Researcher: The target is ribonuclease P protein component 4 from Methanococcus vannielii.

Target sequence: MKLKKKFLEKSKNIANERIDILMNFAQKELRCEKKERSKNYVLLSKKIAMRMRMPFPKEWRRRICKNCGSFLIYGKNSSVRIKSKNYSHVVITCLECKHIFRIPIKKSK

Starting nanobody sequence: QLQLVESGGGLVQAGGSMRLSCAASRNIEFYAMGWHRQAPGKQRELVAKIEGDRTDYADSVKGRFTISRDNTKNTVYLQMNSLKVEDTAVYYCAAISITEGRVYWGQGTQVTVSS

Computed backbone of the complex, before any changes:
């Protein structure tokens, strides 16, 4: 029976909308120097995604530190560089917790 | 898609100055922007980067080069003073998008410093 599937799909859409709202609050609070409130909004967003068994939205996934949960703003609480030897990765340092993570560079064409 | 166009390169005497510009096709406020250079037979290297209000420079250019940007013109600048022959290279503008997982490169502009 597909009724449960339809309900779950609508619940996931609502969850995505709530995550967007919370992540925008996280950004606003960080810009106002309220780091702990910003982290709390990120935490709530992750809990919603986990509860709904859905992947964290792609547009937000790379804007949080996987280690400490901080919302990332370039030049404020994070630093970005290109791995110089083979230019294969973007290297991100979270300046709050010093965790380093890498994003592979997509080849154009 | 972000497009970057460098300009301002050319021939200059040692001890001279030159200003490079990198015009972006879109708002650059939220990109990590930088200048890289590649001399003949050498690897491309970071020269300068600007992330928000923070700047960083390669040791070989500190005190001589200044990176800046004008977000209203979507343009990044590299002011190069006290130029040396070893600064001769093709200079590339770069923009890093963490969200997309992409680095955008310009076509490069030649800077030649003669003694």
């Amino acid at each position: 029976m597909k009724l449960k599937k339809k309900f779950l799909e609508k619940s996931k859409n609502i969850a995505n909308e709530r995550i967007d709202i919370l992540m925008n609050f996280a950004q606003k609070e960080l810009r106002c120097e309220k780091k702990e409130r910003s982290k709390n909004y990120v935490l709530l967003s992750k809990k919603i995604a986990m509860r709904m068994r859905m992947p964290f939205p792609k547009e937000w996934r790379r804007r949080i530190c996987k280690n400490c949960g901080s919302f990332l703003i370039y030049g404020k609480n994070s630093s970005v560089r290109i791995k110089s030897k083979n230019y294969s990765h973007v290297v991100i340092t979270c300046l709050e917790c010093k965790h380093i993570f890498r994003i592979p560079i997509k080849k154009s064409k | 898609q972000l497009q970057l166009v460098e300009s301002g390169g050319g021939l200059v005497q040692a001890g001279g100055s030159m200003r490079l510009s990198c015009a972006a096709s879109r708002n650059i406020e939220f990109y990590a922007m930088g200048w890289h250079r590649q001399a003949p037979g050498k690897q491309r290297e970071l020269v300068a980067k600007i992330e928000g209000d923070r700047t960083d420079y390669a040791d070989s250019v500190k005190g001589r080069f200044t990176i800046s940007r004008d977000n209203t013109k979507n343009t990044v600048y590299l002011q190069m003073n006290s130029l040396k022959v070893e600064d001769t290279a093709v200079y590339y503008c770069a923009a890093i998008s963490i969200t997309e997982g992409r680095v955008y490169w310009g076509q490069g502009t030649q800077v030649t410093v003669s003694s």

Modeller: All the structures and binding outcomes here are computer predictions, not measurements.

Researcher: Numbering sequentially along each chain, binder Arg102 in CDR3 rests against target Lys106. What is your verdict on R102K?

Modeller: Neutral; predicted binding is flat. The mutant cannot be placed reliably, so its contacts offer no explanation. The starting design remains the current lead.

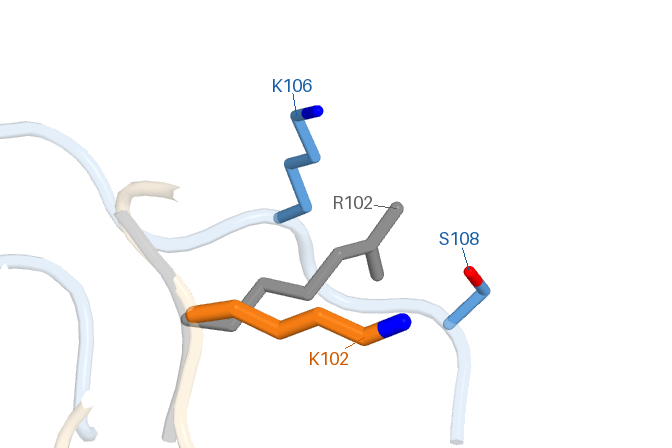
R102K near target Lys106 and Ser108, with the old side chain gray, the new one orange and target residues blue. Here and below, any dashes link polar atoms that lie close in one sampled model; the discussion ignores those that don't recur across predictions.

Researcher: Binder Lys49 in CDR2 hydrogen-bonds to the backbone of target Val80, and Gly101 in CDR3 pairs backbones with target Lys106. Is the effect of K49N+G101R positive, negative or null?

Modeller: Null, as predicted, so neither is kept. Asn49 loses its bond, while Arg101 keeps the pairing and meets target Ile103, but lies near the like charges of Arg62 and Lys106. A new salt bridge from binder Asp56 to target Arg81 may offset those costs.

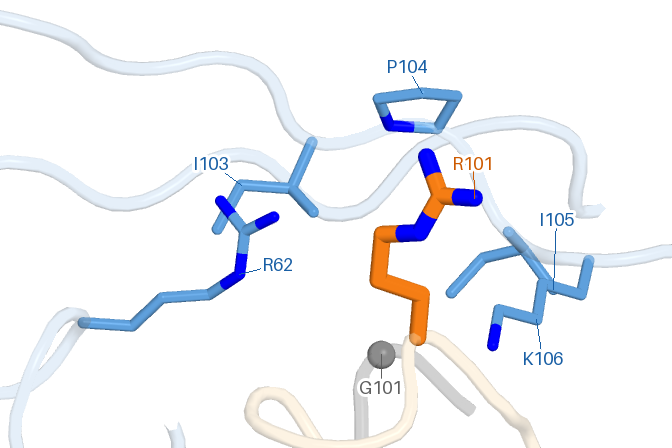
G101R beside target Arg62, Ile103 and Lys106.

Researcher: Binder Glu51 in CDR2 touches target Ser79 and bonds to Val80's backbone. Ile98 in CDR3 nestles against target Arg62, Tyr74, Val80 and Ile92. Is E51Y+I98G better, worse or equivalent?

Modeller: Equivalent in modelled binding, and not carried forward. Gly98 makes only backbone hydrogen bonds, while Tyr51 covers target Tyr74, Gly75, Ser79 and Val80. Packing gained at one position may replace packing lost at the other.

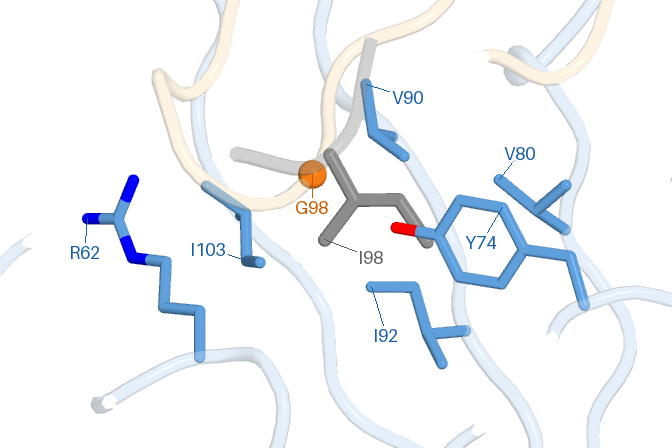
I98G among target Arg62, Tyr74, Val80 and Ile92.

Researcher: In CDR3, Ile96 contacts target Val80, Arg81, Ile82 and Val90, and Thr99's backbone bonds to target Arg62. Is binding impaired by I96D+T99Q?

Modeller: Yes, it is predicted to be, and the pair is dropped. No dependable pose emerges. Putting a charge against hydrophobic residues is a plausible cause, though neither replacement is tested alone.

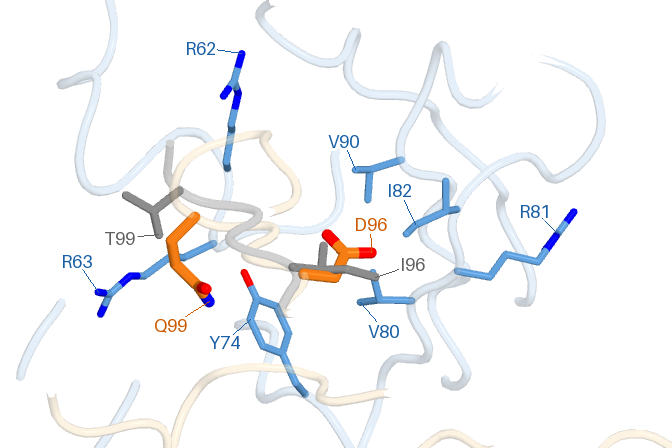
I96D+T99Q overlaid on the earlier pose, near target Arg62, Val80, Ile82 and Val90.

Researcher: Binder Glu51 lies on target Ser79 and Val80, and binder Arg102 on Lys106. Is E51G+R102W a gain, a loss or neutral?

Modeller: Neutral by prediction, leaving the current lead in place. The pose shifts, with Gly51 only grazing target Val80 and Trp102 spreading across target Lys106, Ser108 and Lys109. These changes may cancel.

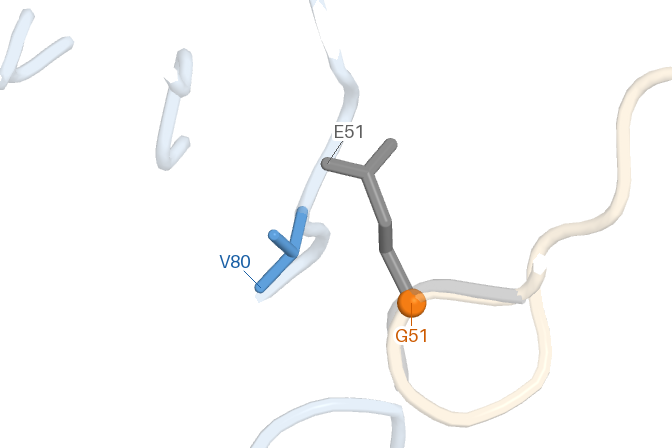
E51G near target Val80, with the old binder overlaid on the new pose.

Researcher: Glu100 in CDR3 only brushes target Arg62 and Lys106. Would E100R be expected to raise or lower binding?

Modeller: Neither, most likely, so it is set aside. Arg100 also hardly reaches target Arg62, which may be why reversing the charge matters little.

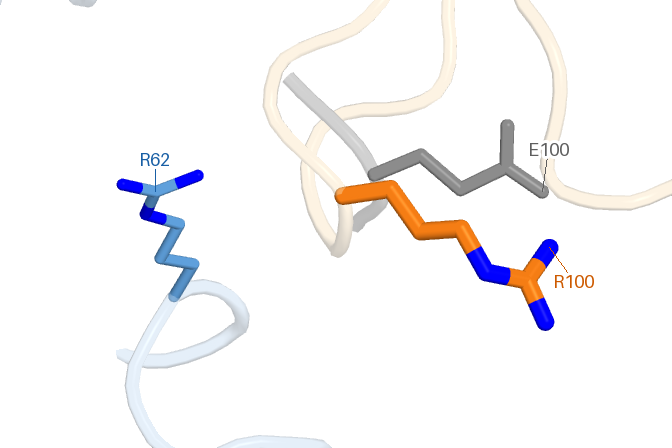
E100R near target Arg62.

Researcher: Phe30 in CDR1 makes glancing contact with target Arg31 and Tyr74. What verdict does F30E get?

Modeller: Favourable; predicted binding goes up, and this becomes the current lead. Glu30 forms salt bridges with Arg31 and Arg63 on the target's helices. An acid probably suits these basic neighbours better than a loosely placed ring.

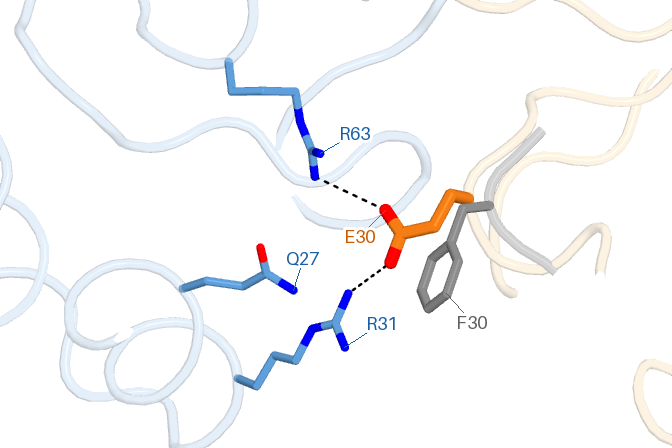
F30E beside target Gln27, Arg31 and Arg63.

Researcher: In CDR2, Glu51 bonds to the target backbone at Val80, and Arg54 does so at Gly75. Is the effect of E51Y+R54W positive, negative or null?

Modeller: Negative for computed affinity, so both are discarded. The pose is uncertain. Two bulky rings might crowd this surface, but tyrosine was tolerated in an earlier pair, and neither can be blamed alone.

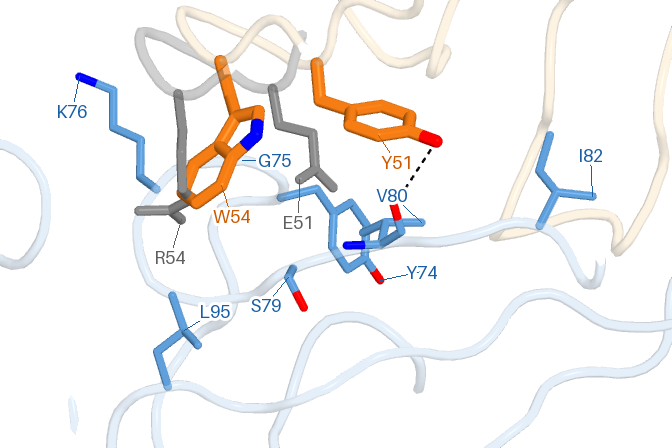
E51Y+R54W near target Tyr74, Gly75, Ser79 and Val80.

Researcher: Binder Gly101 shares a backbone hydrogen bond with target Lys106. Is G101D better, worse or equivalent?

Modeller: Equivalent in the predictions, so glycine stays. Asp101 forms a salt bridge with target Arg62 and touches Ile103, but binder Ile98 and Thr99 lose their backbone bonds to that arginine. It looks like an even trade.

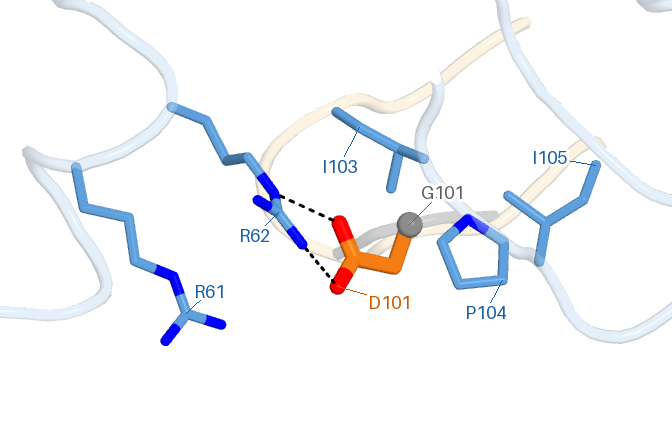
G101D beside target Arg62 and Ile103.

Researcher: Binder Glu51 still meets target Ser79 and Val80, and binder Arg102 meets Lys106. Does E51I+R102L impair binding?

Modeller: Not at all; predicted binding is enhanced, and both join the current lead. Ile51 sits against target Val80, Leu102 retains the Lys106 contact, and binder Val103 gains a backbone bond to that lysine. Nonpolar packing may outweigh the hydrogen bonds lost at Val80, though this mutant does not separate the replacements.

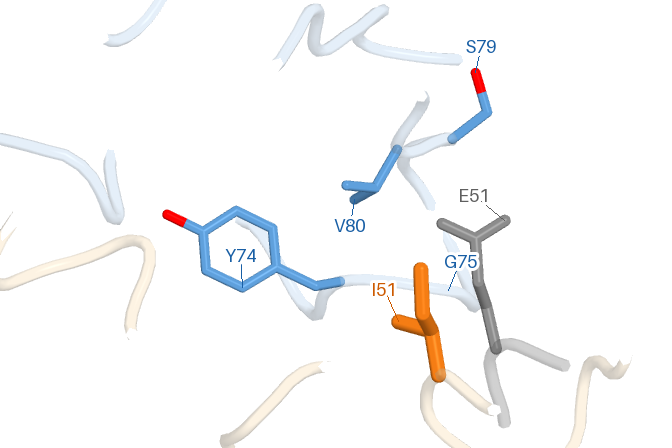
E51I near target Tyr74, Gly75, Ser79 and Val80.

Researcher: Ala32 in CDR1 has no consistent partner. Thr99 in CDR3 touches target Glu59 and Arg63, and its backbone bonds to Arg62. Is A32Y+T99D a gain, a loss or neutral?

Modeller: A predicted gain, and both are carried forward. Tyr32 reaches target Ile82. Asp99 keeps the backbone bond and adds a salt bridge to target Arg63 and a hydrogen bond to Tyr74. The extra packing, the charge pairing or both could be responsible.

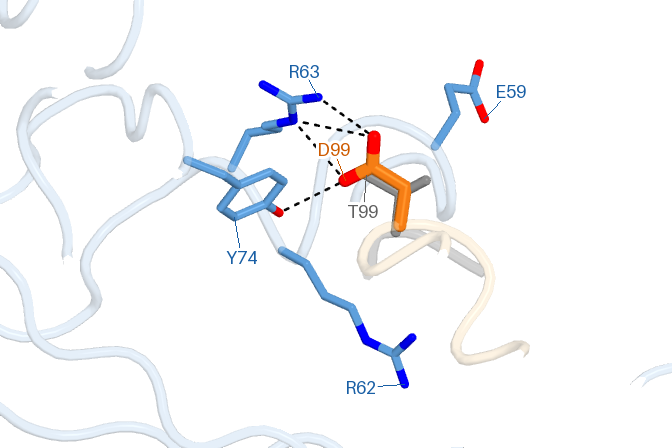
T99D among target Glu59, Arg62, Arg63 and Tyr74.

Researcher: Binder Ile51 now lies against target Tyr74, Gly75 and Val80. Would the reversal I51E be expected to raise or lower binding?

Modeller: Lower it, most likely, so isoleucine stays. Glu51 only skims target Val80 and Arg81, and binder Glu30 loses its links to target Gln27 and Arg31. This isolates position 51 and suggests that the patch prefers a hydrophobic side chain to an acid.

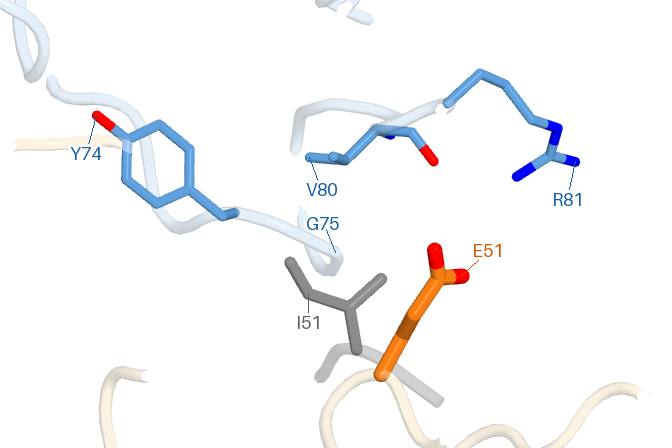
I51E near target Tyr74, Gly75, Val80 and Arg81.

Researcher: In the current lead, Tyr32 leans on target Ile82, and Lys49 bonds to the backbone of target Val80. What is the verdict on Y32D+K49P?

Modeller: Strongly unfavourable; predicted binding falls sharply, and neither is kept. With no reliable pose, the cause is conjecture. Aspartate may suit Ile82 poorly, and proline may distort the binder's backbone.

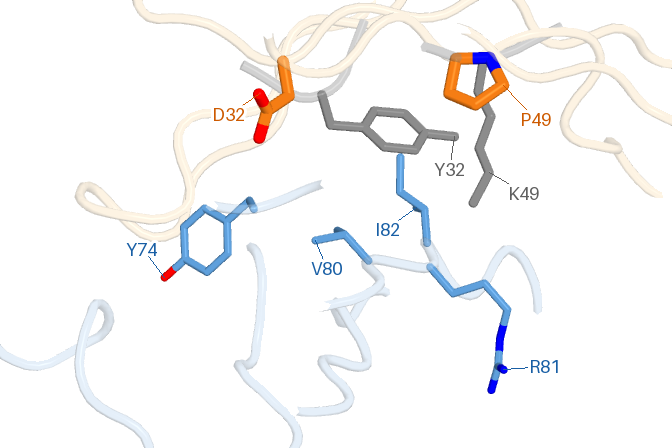
Y32D+K49P near target Tyr74, Val80, Arg81 and Ile82.

Researcher: Binder Ile98 contacts target Tyr74, Val80, Val90 and Ile92, while its backbone bonds to Arg62. Is the effect of I98R positive, negative or null?

Modeller: Negative, by a large predicted margin, so Ile98 stays. The mutant has no trustworthy pose, but a long, charged side chain probably fits badly in this hydrophobic patch.

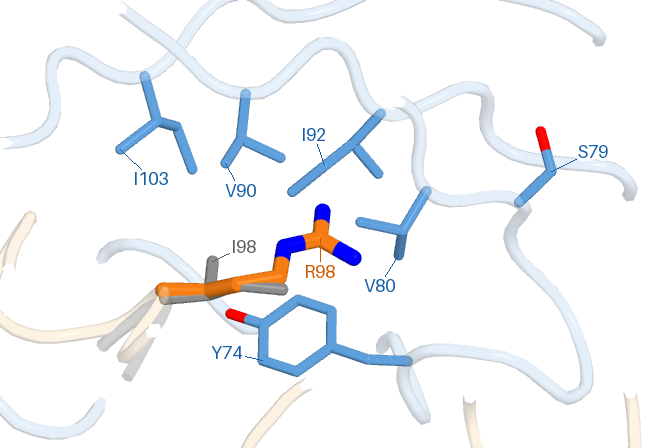
I98R overlaid on the earlier pose, among target Tyr74, Val80, Val90 and Ile92.

Researcher: Val103 in CDR3 touches target Ile105 and Lys107 and pairs backbones with Lys106 and Ser108. Is V103L better, worse or equivalent?

Modeller: A better binder by prediction, and now the current lead. Leu103 keeps that packing and pairing and also reaches target Tyr87. The longer reach likely helps, even though binder Ile98 loses touch with target Val90 and Ile92.

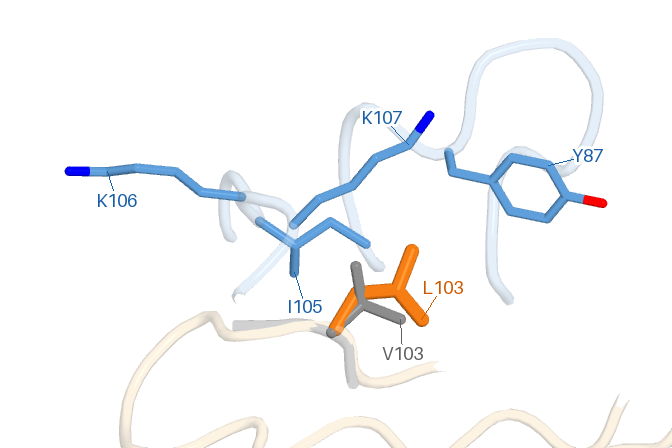
V103L beside target Tyr87, Ile105, Lys106 and Lys107.

Researcher: Arg54 in CDR2 rests on target Gly75 and Ser79. Is binding impaired by R54N?

Modeller: No, modelled binding is preserved, and the current lead stands. Asn54 hydrogen-bonds to the backbone of target Gly75, perhaps making up for the lost packing.

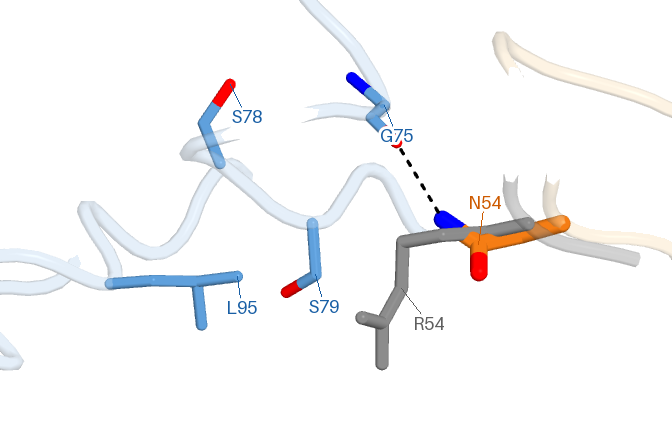
R54N near target Gly75, Ser78 and Ser79.

Researcher: Binder Ile98 now touches target Tyr74 and Val80, with its backbone bonded to Arg62. Is I98V a gain, a loss or neutral?

Modeller: Neutral in computed binding, and not adopted. Val98 loses target Val80 but keeps Tyr74 and the backbone bond, which appears to be enough.

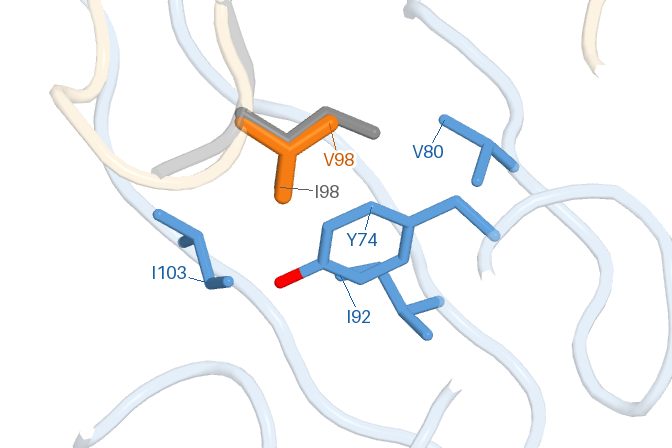
I98V among target Tyr74, Val80, Ile92 and Ile103.

Researcher: Binder Arg54 contacts target Gly75 and Ser79, and binder Ile96 contacts target Ile82, Val90 and Ile105. Would R54N+I96V be expected to raise or lower binding?

Modeller: Raise it, most likely, and both are kept. Asn54 again bonds to target Gly75, while Val96 keeps target Ile82 and Ile105 and exchanges Val90 for Tyr87. Framework Leu46 also meets target Ser84. Since R54N alone is neutral, I96V probably makes the difference, by itself or together with Asn54.

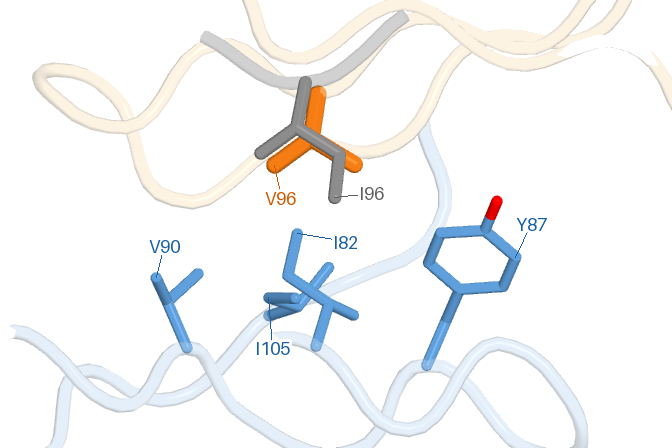
I96V among target Ile82, Tyr87, Val90 and Ile105.

Researcher: Which design is best overall?

Modeller: The one carrying F30E+A32Y+E51I+R54N+I96V+T99D+R102L+V103L. It is predicted to bind far better than the start, with a confidently modelled interface.

Final sequence: QLQLVESGGGLVQAGGSMRLSCAASRNIEEYYMGWHRQAPGKQRELVAKIIGDNTDYADSVKGRFTISRDNTKNTVYLQMNSLKVEDTAVYYCAAVSIDEGLLYWGQGTQVTVSS

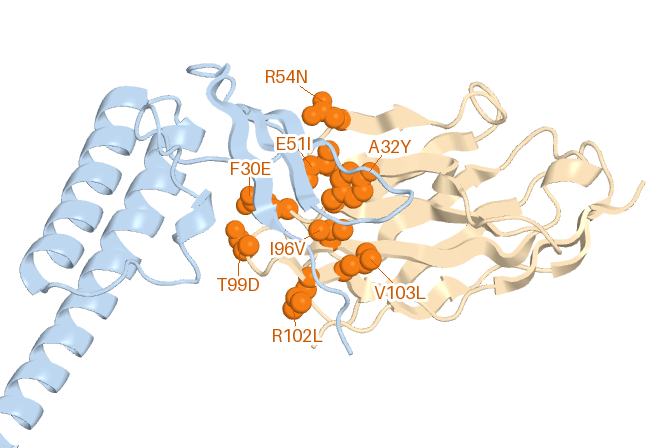
The whole final complex, with the target pale blue, the binder pale orange and side chains that differ from the start as orange spheres.

Researcher: What does this target want from a binder?

Modeller: The predictions favour acids at binder positions 30 and 99, where Glu30 pairs with target Arg31 and Arg63, and Asp99 with Arg63. Placement matters, since an acid at 101 brings no net benefit.

They also favour aliphatic side chains at binder positions 51 and 98, against target Tyr74 and Val80, and at 96 and 103, around target Ile82, Tyr87 and Ile105. Binder Tyr32 and framework His36 and Trp105 add contacts to that second patch. CDR3 keeps backbone hydrogen bonds to target Arg62, Lys106 and Ser108, while its side chains at 100 to 102 tolerate variety.

The clearest things to avoid are arginine at 98 and a return to glutamate at 51. With less certainty, because they come in pairs, the predictions also disfavour I96D+T99Q, Y32D+K49P and bulky rings at both 51 and 54.